# Side-chain swaps in an antibody Fv against KhpA

The surface covered by this antibody Fv spans a helical face, a glycine-rich loop and a strand edge of KhpA, an RNA-binding protein from Bacillales. Basic side chains there surround a hydrophobic patch.

Target sequence: MKQLIETIVKPLVDFPDDVLVDVIEEDHRVTYKLSVNKIDMGKVIGKQGRVAKAIRTVVYAAGSSQQKKIFLEISE

Starting Fv: VH: EVQLVQSGGGLVKPGGSLRLSCAASGILYKYDSNSWVRQAPGKGLEWVSVIDFMGSIDYADSVKGRFTISRDNSKNTLYLQMNSLRAEDTAVYYCARNVLYGLEFYGMLYWGQGTLVTVSS VL: DIQMTQSPSSLSASVGDRVTITCRASQSIRKDLNWYQQKPGKAPKLLIYAADNLQSGVPSRFSGSGSETEFTLTISSLHPDDFATYYCQQDWDTDAYTFGQGTKVEIK

Predicted structure:
Amino acid sequence: MKQLIETIVKPLVDFPDDVLVDVIEEDHRVTYKLSVNKIDMGKVIGKQGRVAKAIRTVVYAAGSSQQKKIFLEISE
Amino acid sequence: EVQLVQSGGGLVKPGGSLRLSCAASGILYKYDSNSWVRQAPGKGLEWVSVIDFMGSIDYADSVKGRFTISRDNSKNTLYLQMNSLRAEDTAVYYCARNVLYGLEFYGMLYWGQGTLVTVSS
Amino acid sequence: DIQMTQSPSSLSASVGDRVTITCRASQSIRKDLNWYQQKPGKAPKLLIYAADNLQSGVPSRFSGSGSETEFTLTISSLHPDDFATYYCQQDWDTDAYTFGQGTKVEIK
Repeated sequence: MKQLIETIVKPLVDFPDDVLVDVIEEDHRVTYKLSVNKIDMGKVIGKQGRVAKAIRTVVYAAGSSQQKKIFLEISE
Repeated sequence: EVQLVQSGGGLVKPGGSLRLSCAASGILYKYDSNSWVRQAPGKGLEWVSVIDFMGSIDYADSVKGRFTISRDNSKNTLYLQMNSLRAEDTAVYYCARNVLYGLEFYGMLYWGQGTLVTVSS
Repeated sequence: DIQMTQSPSSLSASVGDRVTITCRASQSIRKDLNWYQQKPGKAPKLLIYAADNLQSGVPSRFSGSGSETEFTLTISSLHPDDFATYYCQQDWDTDAYTFGQGTKVEIK
């Protein structure tokens, strides 16, 4: 999952080496924390959040076999 | 805590204009969008317009060409300029913040108190 | 635009009753559905986001479920404070945040 998120996001940004994904696993959920360069936040979120929704859609589809609820977060 | 304080409503004749304001205070998330939502007397909620953190704007079809959403980031204030007002625009107008925290969409978490706009001869 | 249709339009219930409200989308919205409570003269209050996530400070008697086109808000045991109007709202199409028509929950 972590590598999938990185593979999706790195082509979208100007600073792919700043792309990091941290994993926080809890009893009922897994959170993937995506970090990007602050200059790239607009590219990852997109107008009206459309890029963010597309990323979420792929990540949730890929993780649908997991028994835990998946959360995807972004920070700079 | 986040507060949205509205002003600028009132009574106006058909064809008239009003500008609504919505001043935000507290710790605001950088990537939120801002919306206007209206409610005609005795009716449900109707989304009117949104401006996202990048300045991208959308309108409901019923208000396109008549209403203009804008903001002043230095004052944390959202505006709705309403022109060519019609009787069917009579409603309580709410501003709301559409929270995006991380990549999770939290809906309209923060709401203003509402401002009545009455369009009547 | 994505049309949101709530059922029922109104209902009467007693304190302690289990209440179920449904919301149907005209196309798939995955889980991008929010529920709001509104009392007369007040702004709406967010209850549930992303179909089934309870907002902080909302009582655990509220729950949401569903995905794609069919969604449900449930109040497991109705309290006096829960007599209000409830709205669903989709945020899948973020250039038109359409609401359901509302469901009024009244005292029987």

All structures and effects were computed, not measured, with each outcome resting on a prediction of interface quality. Numbering is sequential along each chain. Binder residues are marked VH or VL, and unmarked residues belong to KhpA. Each variant was compared with the template, the best design up to that point.

## 1. VH 30 and VL 95

The first variant changed VH lysine 30 to tyrosine and VL aspartate 95 to phenylalanine, residues that had formed salt bridges with Glu76 and Arg50, respectively. The swaps were predicted to be tolerated, with little change, and the template stayed. VH Tyr30 found no stable partner, but VL Phe95 lay against Gln48 and Arg50, perhaps offsetting the lost bridges.

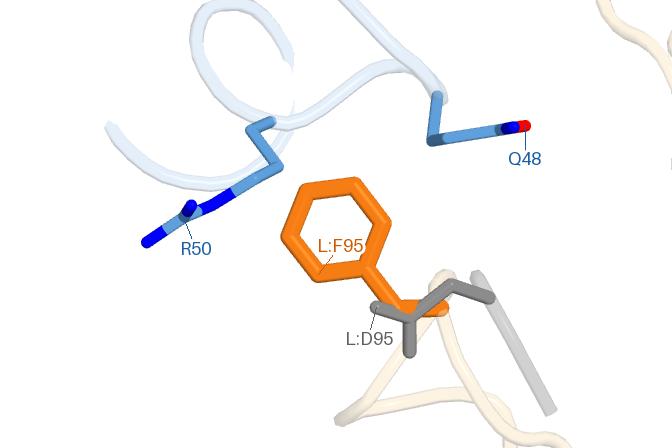
VL aspartate 95 to phenylalanine near Gln48 and Arg50, with the old side chain gray, the new orange and the target blue. These views use one predicted model apiece and draw its polar contacts as dashes; the text counts only contacts that most of the models share.

## 2. VH 58 and 103

VH aspartate 58, hydrogen-bonded to Gln48, was changed to valine, and VH leucine 103, nestled among Ala52, Ile55, Leu72 and Ile74, to isoleucine. Predicted affinity was higher, and this became the template. VH Ile103 made no lasting contact. VH Val58 rested on Gln48, which gained hydrogen bonds from VH Ser56 and VL Tyr97, so the benefit may have arisen there.

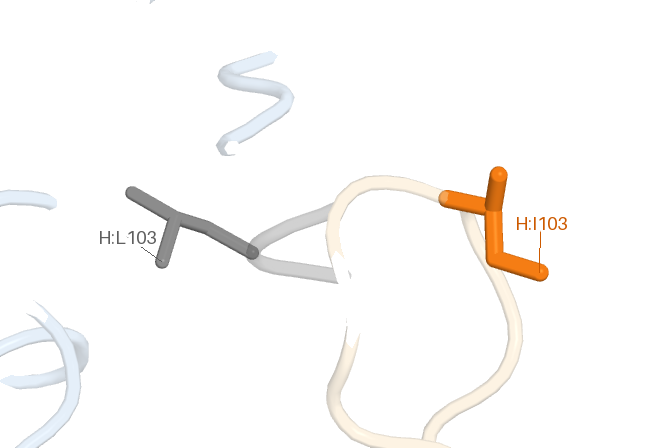
VH leucine 103 to isoleucine, with the old binder overlaid on the new pose and no target residue close enough to draw.

## 3. VH 103 and 104, VL 52

This variant changed VH isoleucine 103 and VH glutamate 104 to glycine, and VL aspartate 52 to glutamate. The isoleucine had been disengaged, VH Glu104 had bridged to Arg29 and touched Phe71 near the like-charged Glu73, and VL Asp52 had paired with Lys69.

The predicted effect was positive, and all three swaps were carried forward. VH Gly103 made backbone bonds to Arg56 and Leu72, VH Gly104 made one to Lys53, and VL Glu52 kept the Lys69 bridge. Flexibility and reduced repulsion plausibly helped the loop settle.

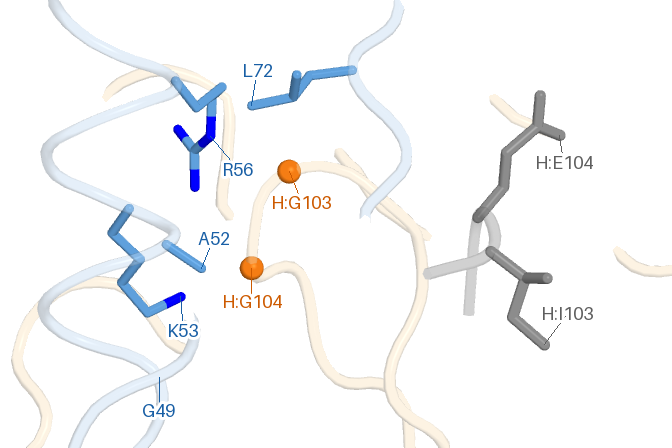
VH isoleucine 103 and glutamate 104 to glycine near Lys53, Arg56 and Leu72, with the old binder overlaid on the new pose.

## 4. VL 94 and 97

VL threonine 94, which touched Gln48, Arg50 and Lys53, was changed to serine, and VL tyrosine 97, hydrogen-bonded to Gln48, to phenylalanine. The pair was predicted to diminish binding and was dropped. VL Ser94 reached only Gln48, VL Phe97 disengaged, and two salt bridges to Lys53 vanished. The missing methyl and hydroxyl may both have steadied this region.

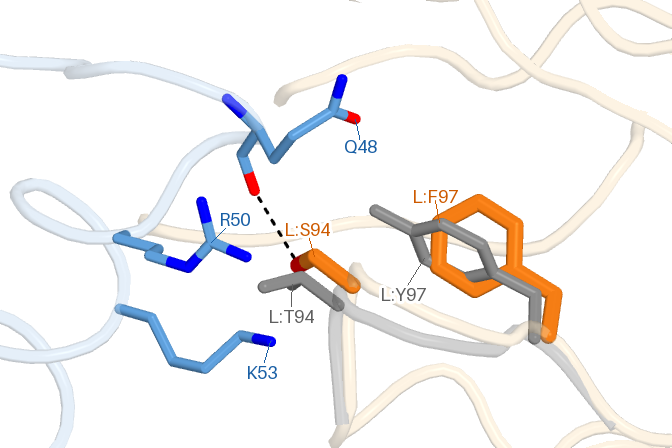
VL threonine 94 to serine and tyrosine 97 to phenylalanine, with Gln48, Arg50 and Lys53.

## 5. VH 52 and 104

VH aspartate 52 to methionine was combined with VH glycine 104 to proline. The aspartate had bonded to the Gln48 backbone, and the glycine's backbone to Lys53. A large predicted loss ruled the variant out. No reliable pose emerged, leaving the cause uncertain, although methionine cannot mimic a carboxylate and proline restricts the backbone.

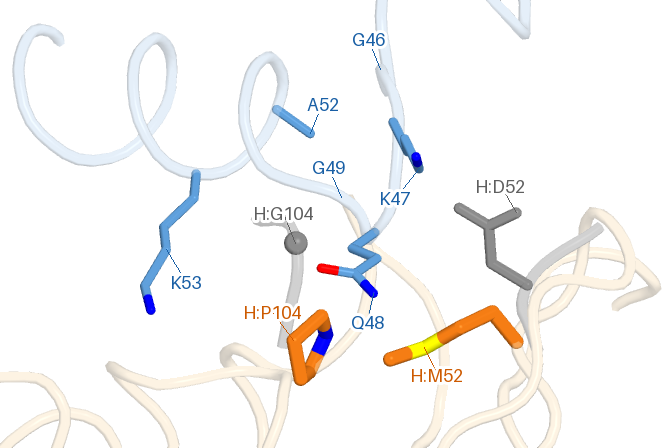
VH aspartate 52 to methionine and glycine 104 to proline, with Gln48 and Lys53.

## 6. VH 31 and 102

VH tyrosine 31, which lay on Met41 and Ile45 and hydrogen-bonded to Glu76, was changed to valine. VH glycine 102, grazing Leu72 and Glu73, became leucine. Predicted affinity was far lower, and the template stood. VH Val31 kept the hydrophobic contacts but lost Glu76. VH Leu102 found no partner and may have distorted its loop, whose backbone bonds to Leu72 and Lys53 disappeared.

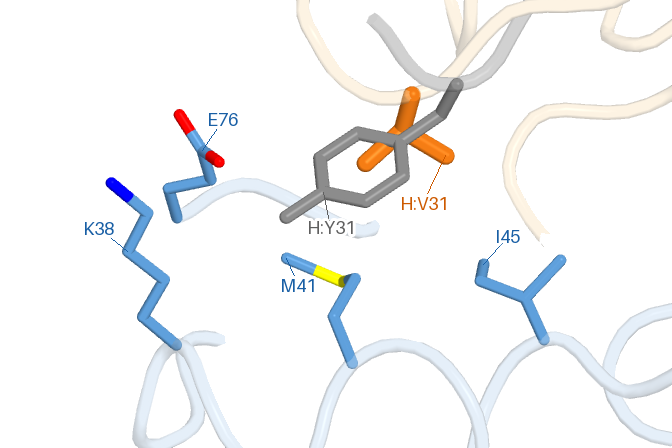
VH tyrosine 31 to valine, with Met41, Ile45 and Glu76.

## 7. VH 31 and VL 97

The swaps were VH tyrosine 31 to isoleucine and VL tyrosine 97 to threonine, replacing the hydrogen-bond partners of Glu76 and Gln48. They were predicted to be damaging and were discarded. VH Ile31 touched only Ile45, and VL Thr97 held no contact, probably because its hydroxyl lacked tyrosine's reach.

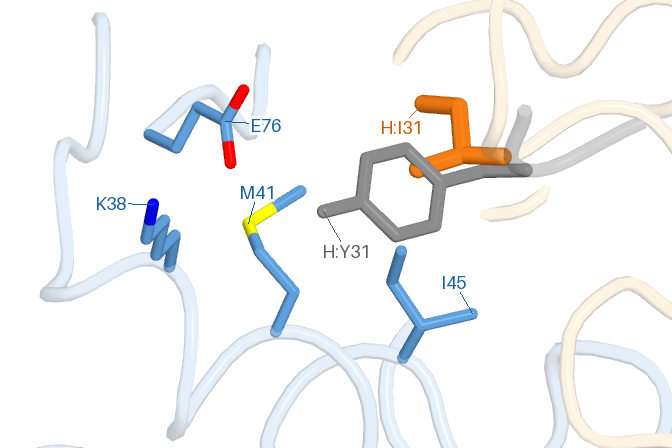
VH tyrosine 31 to isoleucine, with Met41, Ile45 and Glu76.

## 8. VH 30 and 100

VH lysine 30, paired with Glu76 but close to Lys38, was changed to threonine, and VH leucine 100, resting on Ile45, to phenylalanine. The predicted effect was strongly negative, so neither was kept. Both new residues lacked stable contacts, and several interactions with Lys53 were lost. Since the Glu76 bridge had seemed dispensable in variant 1, the bulkier ring was the likelier cause.

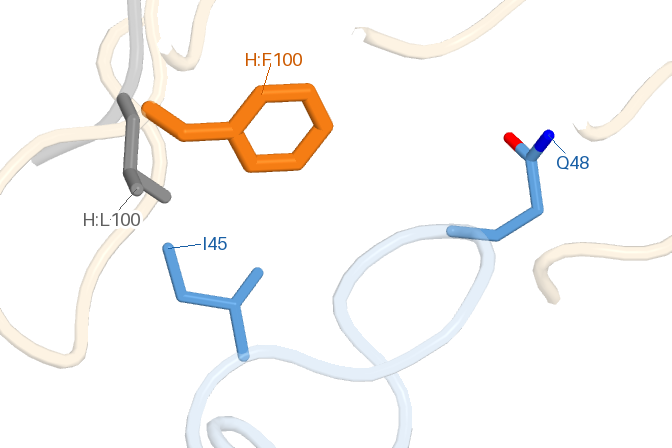
VH leucine 100 to phenylalanine, with Ile45 and Gln48.

## 9. VH 31, VL 32 and 91

This variant changed VH tyrosine 31 to methionine, VL aspartate 32 to glutamate and VL aspartate 91 to glutamine. The tyrosine had spanned Met41, Ile45 and Glu76; both aspartates had bridged to Lys53, and VL Asp32 also to Arg56.

Predicted affinity fell, and the template was retained. VL Glu32 preserved its bridges, whereas VL Gln91 kept only a backbone bond and VH Met31 shifted to Met41 and Gly42. Losing either the ring or the charge could explain the decline.

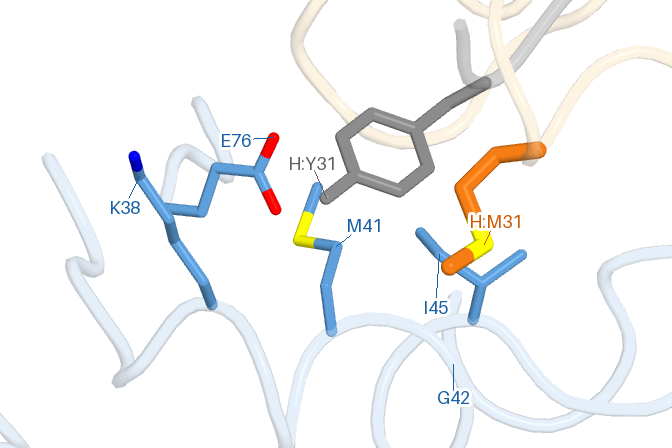
VH tyrosine 31 to methionine, with Met41, Gly42, Ile45 and Glu76.

## 10. VH 54, 58 and 102

VH methionine 54, covering Gly42, Gly46 and Lys47, was changed to arginine. VH valine 58, on Gln48, and VH glycine 102, beside Glu73, both became aspartate. The result was a predicted loss, and the swaps were abandoned. VH Arg54 held only Gly42, and VH Asp58 bonded to Gln48 while VL Tyr97 let go of it. VH Asp102 pressed against Glu73, probably adding repulsion.

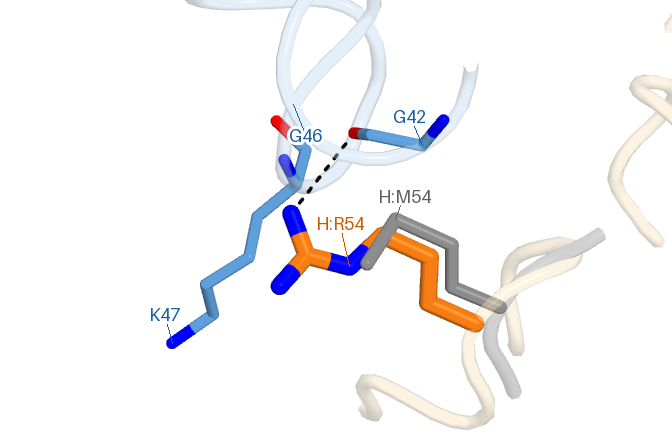
VH methionine 54 to arginine, with Gly42, Gly46 and Lys47.

## 11. VL 95 and 97

VL aspartate 95 and VL tyrosine 97, the partners of Arg50 and Gln48, were each changed to leucine. This was predicted to diminish binding and was not adopted. Neither leucine engaged firmly, and VL Thr94 lost its packing on Arg50 and Lys53. Because VL Asp95 had been replaceable in variant 1, suspicion fell mainly on losing the tyrosine.

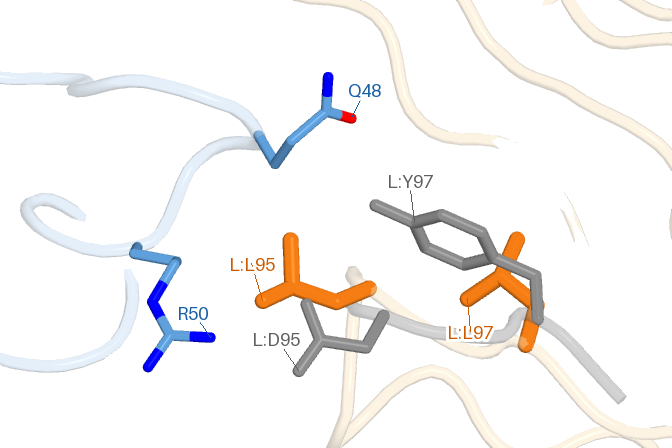
VL aspartate 95 and tyrosine 97 to leucine, with Gln48 and Arg50.

## 12. VH 57 and 103

VH isoleucine 57, which only brushed Gln48, was changed to threonine, and VH glycine 103, backbone-bonded to Arg56 and Leu72, to leucine. The pair was predicted to boost binding and entered the template.

VH Thr57 remained peripheral. VH Leu103 kept both bonds and refilled the pocket of Ala52, Ile55, Leu72 and Ile74, while VH Gly102 gained a backbone bond to Ile74 and VH Gly104 one to Arg56. Hydrophobic burial combined with backbone pairing probably accounted for the gain.

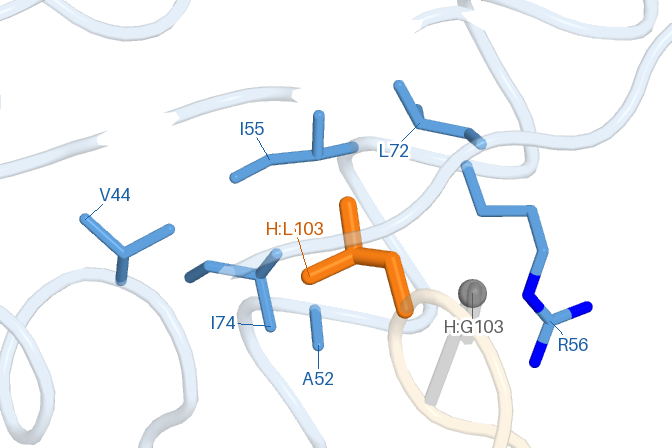
VH glycine 103 to leucine, with Ala52, Ile55, Arg56, Leu72 and Ile74.

## 13. VH 102 and VL 91

VH glycine 102, now paired with the Ile74 backbone, was changed to arginine, and VL aspartate 91, bridged to Lys53, to serine. The predicted effect was negative, leaving the template in place. Both interactions disappeared. VH Arg102 touched Phe71 and Glu73 but approached the like-charged Arg29, suggesting that a positive side chain suited this position no better than a negative one.

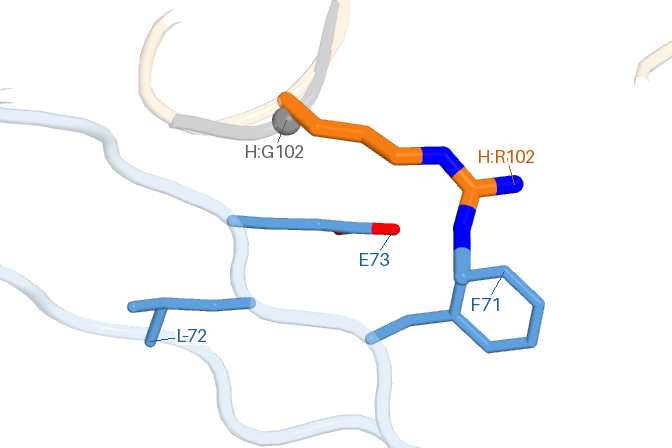
VH glycine 102 to arginine, with Phe71, Leu72 and Glu73.

## 14. VH 57 and 103

VH threonine 57, at the fringe of Gln48, was changed to leucine, and the pocket-filling VH leucine 103 to valine. The swaps were predicted to be severely damaging and were rejected. VH Leu57 stayed marginal. VH Val103 retained its backbone bonds but packed only on Leu72, and VH Gly104 lost both of its bonds. Like isoleucine earlier, valine failed to fill the pocket, perhaps because it branches close to the backbone.

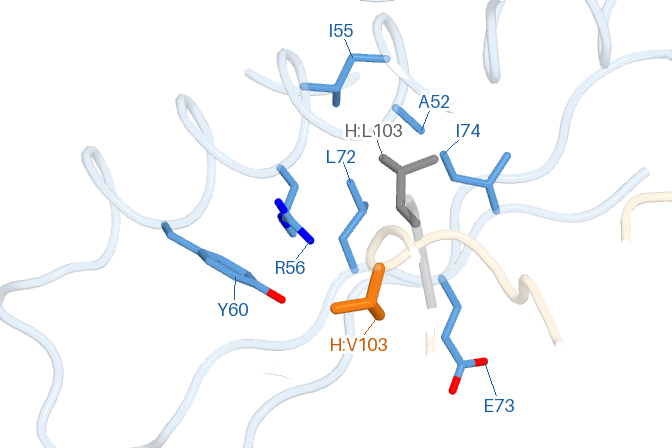
VH leucine 103 to valine, with Ala52, Ile55, Leu72 and Ile74.

## 15. VH 102, VL 49 and 52

This variant changed VH glycine 102 to aspartate, VL tyrosine 49 to phenylalanine and VL glutamate 52 to serine. These had, respectively, bonded to Ile74, skimmed Phe71 and bridged to Lys69. Predicted affinity was lower, and the template stayed. VH Asp102 lost Ile74 and again sat near Glu73, VL Phe49 made no stable contact, and VL Ser52 offered Lys69 only a hydrogen bond. Poorer charge matching was a plausible cause.

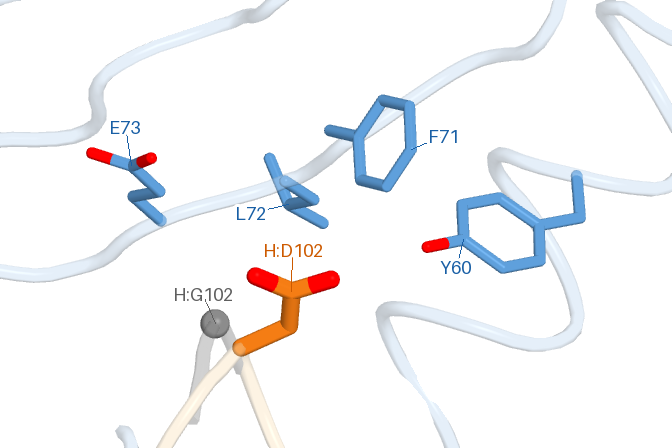
VH glycine 102 to aspartate, with Phe71, Leu72 and Glu73.

## The resulting design and the preferences of KhpA

Variant 12 was the best overall, with a confidently modelled interface and much higher predicted affinity than the starting Fv. It carried VH Thr57, VH Val58, VH Gly104 and VL Glu52, with leucine restored at VH 103.

Final Fv: VH: EVQLVQSGGGLVKPGGSLRLSCAASGILYKYDSNSWVRQAPGKGLEWVSVIDFMGSTVYADSVKGRFTISRDNSKNTLYLQMNSLRAEDTAVYYCARNVLYGLGFYGMLYWGQGTLVTVSS VL: DIQMTQSPSSLSASVGDRVTITCRASQSIRKDLNWYQQKPGKAPKLLIYAAENLQSGVPSRFSGSGSETEFTLTISSLHPDDFATYYCQQDWDTDAYTFGQGTKVEIK

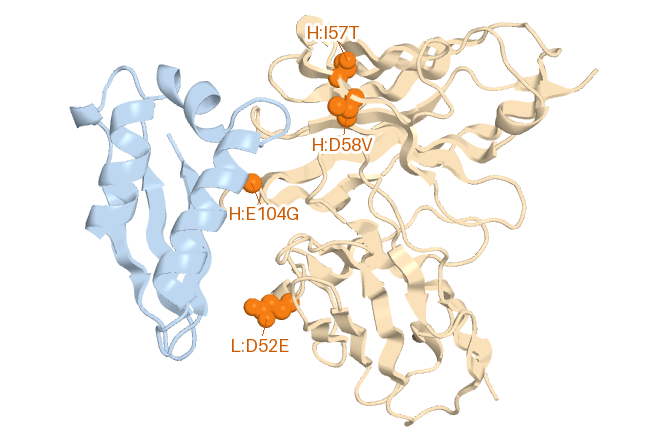
The final complex, with KhpA pale blue, the Fv pale orange and side chains that differ from the start as orange spheres.

Every swap was made alongside others, so preferences at single positions remain inferences. The predictions favored leucine at VH 103 for the hydrophobic pocket, flanked by glycines whose backbones could bond to Ile74, Lys53 and Arg56. They also favored tyrosines at VH 31 and VL 97, to reach Glu76 and Gln48, and acidic residues at VL 32, 52 and 91, facing Lys53, Arg56 and Lys69. Around the glycine-rich loop, the preferred set was VH Asp52, VH Met54, VH Val58 and VL Thr94.

VH 30 and VL 95 appeared more permissive. The predictions argued against replacing either tyrosine, adding any of the tested side chains at VH 102, or placing phenylalanine at VH 100, valine at VH 103 or proline at VH 104.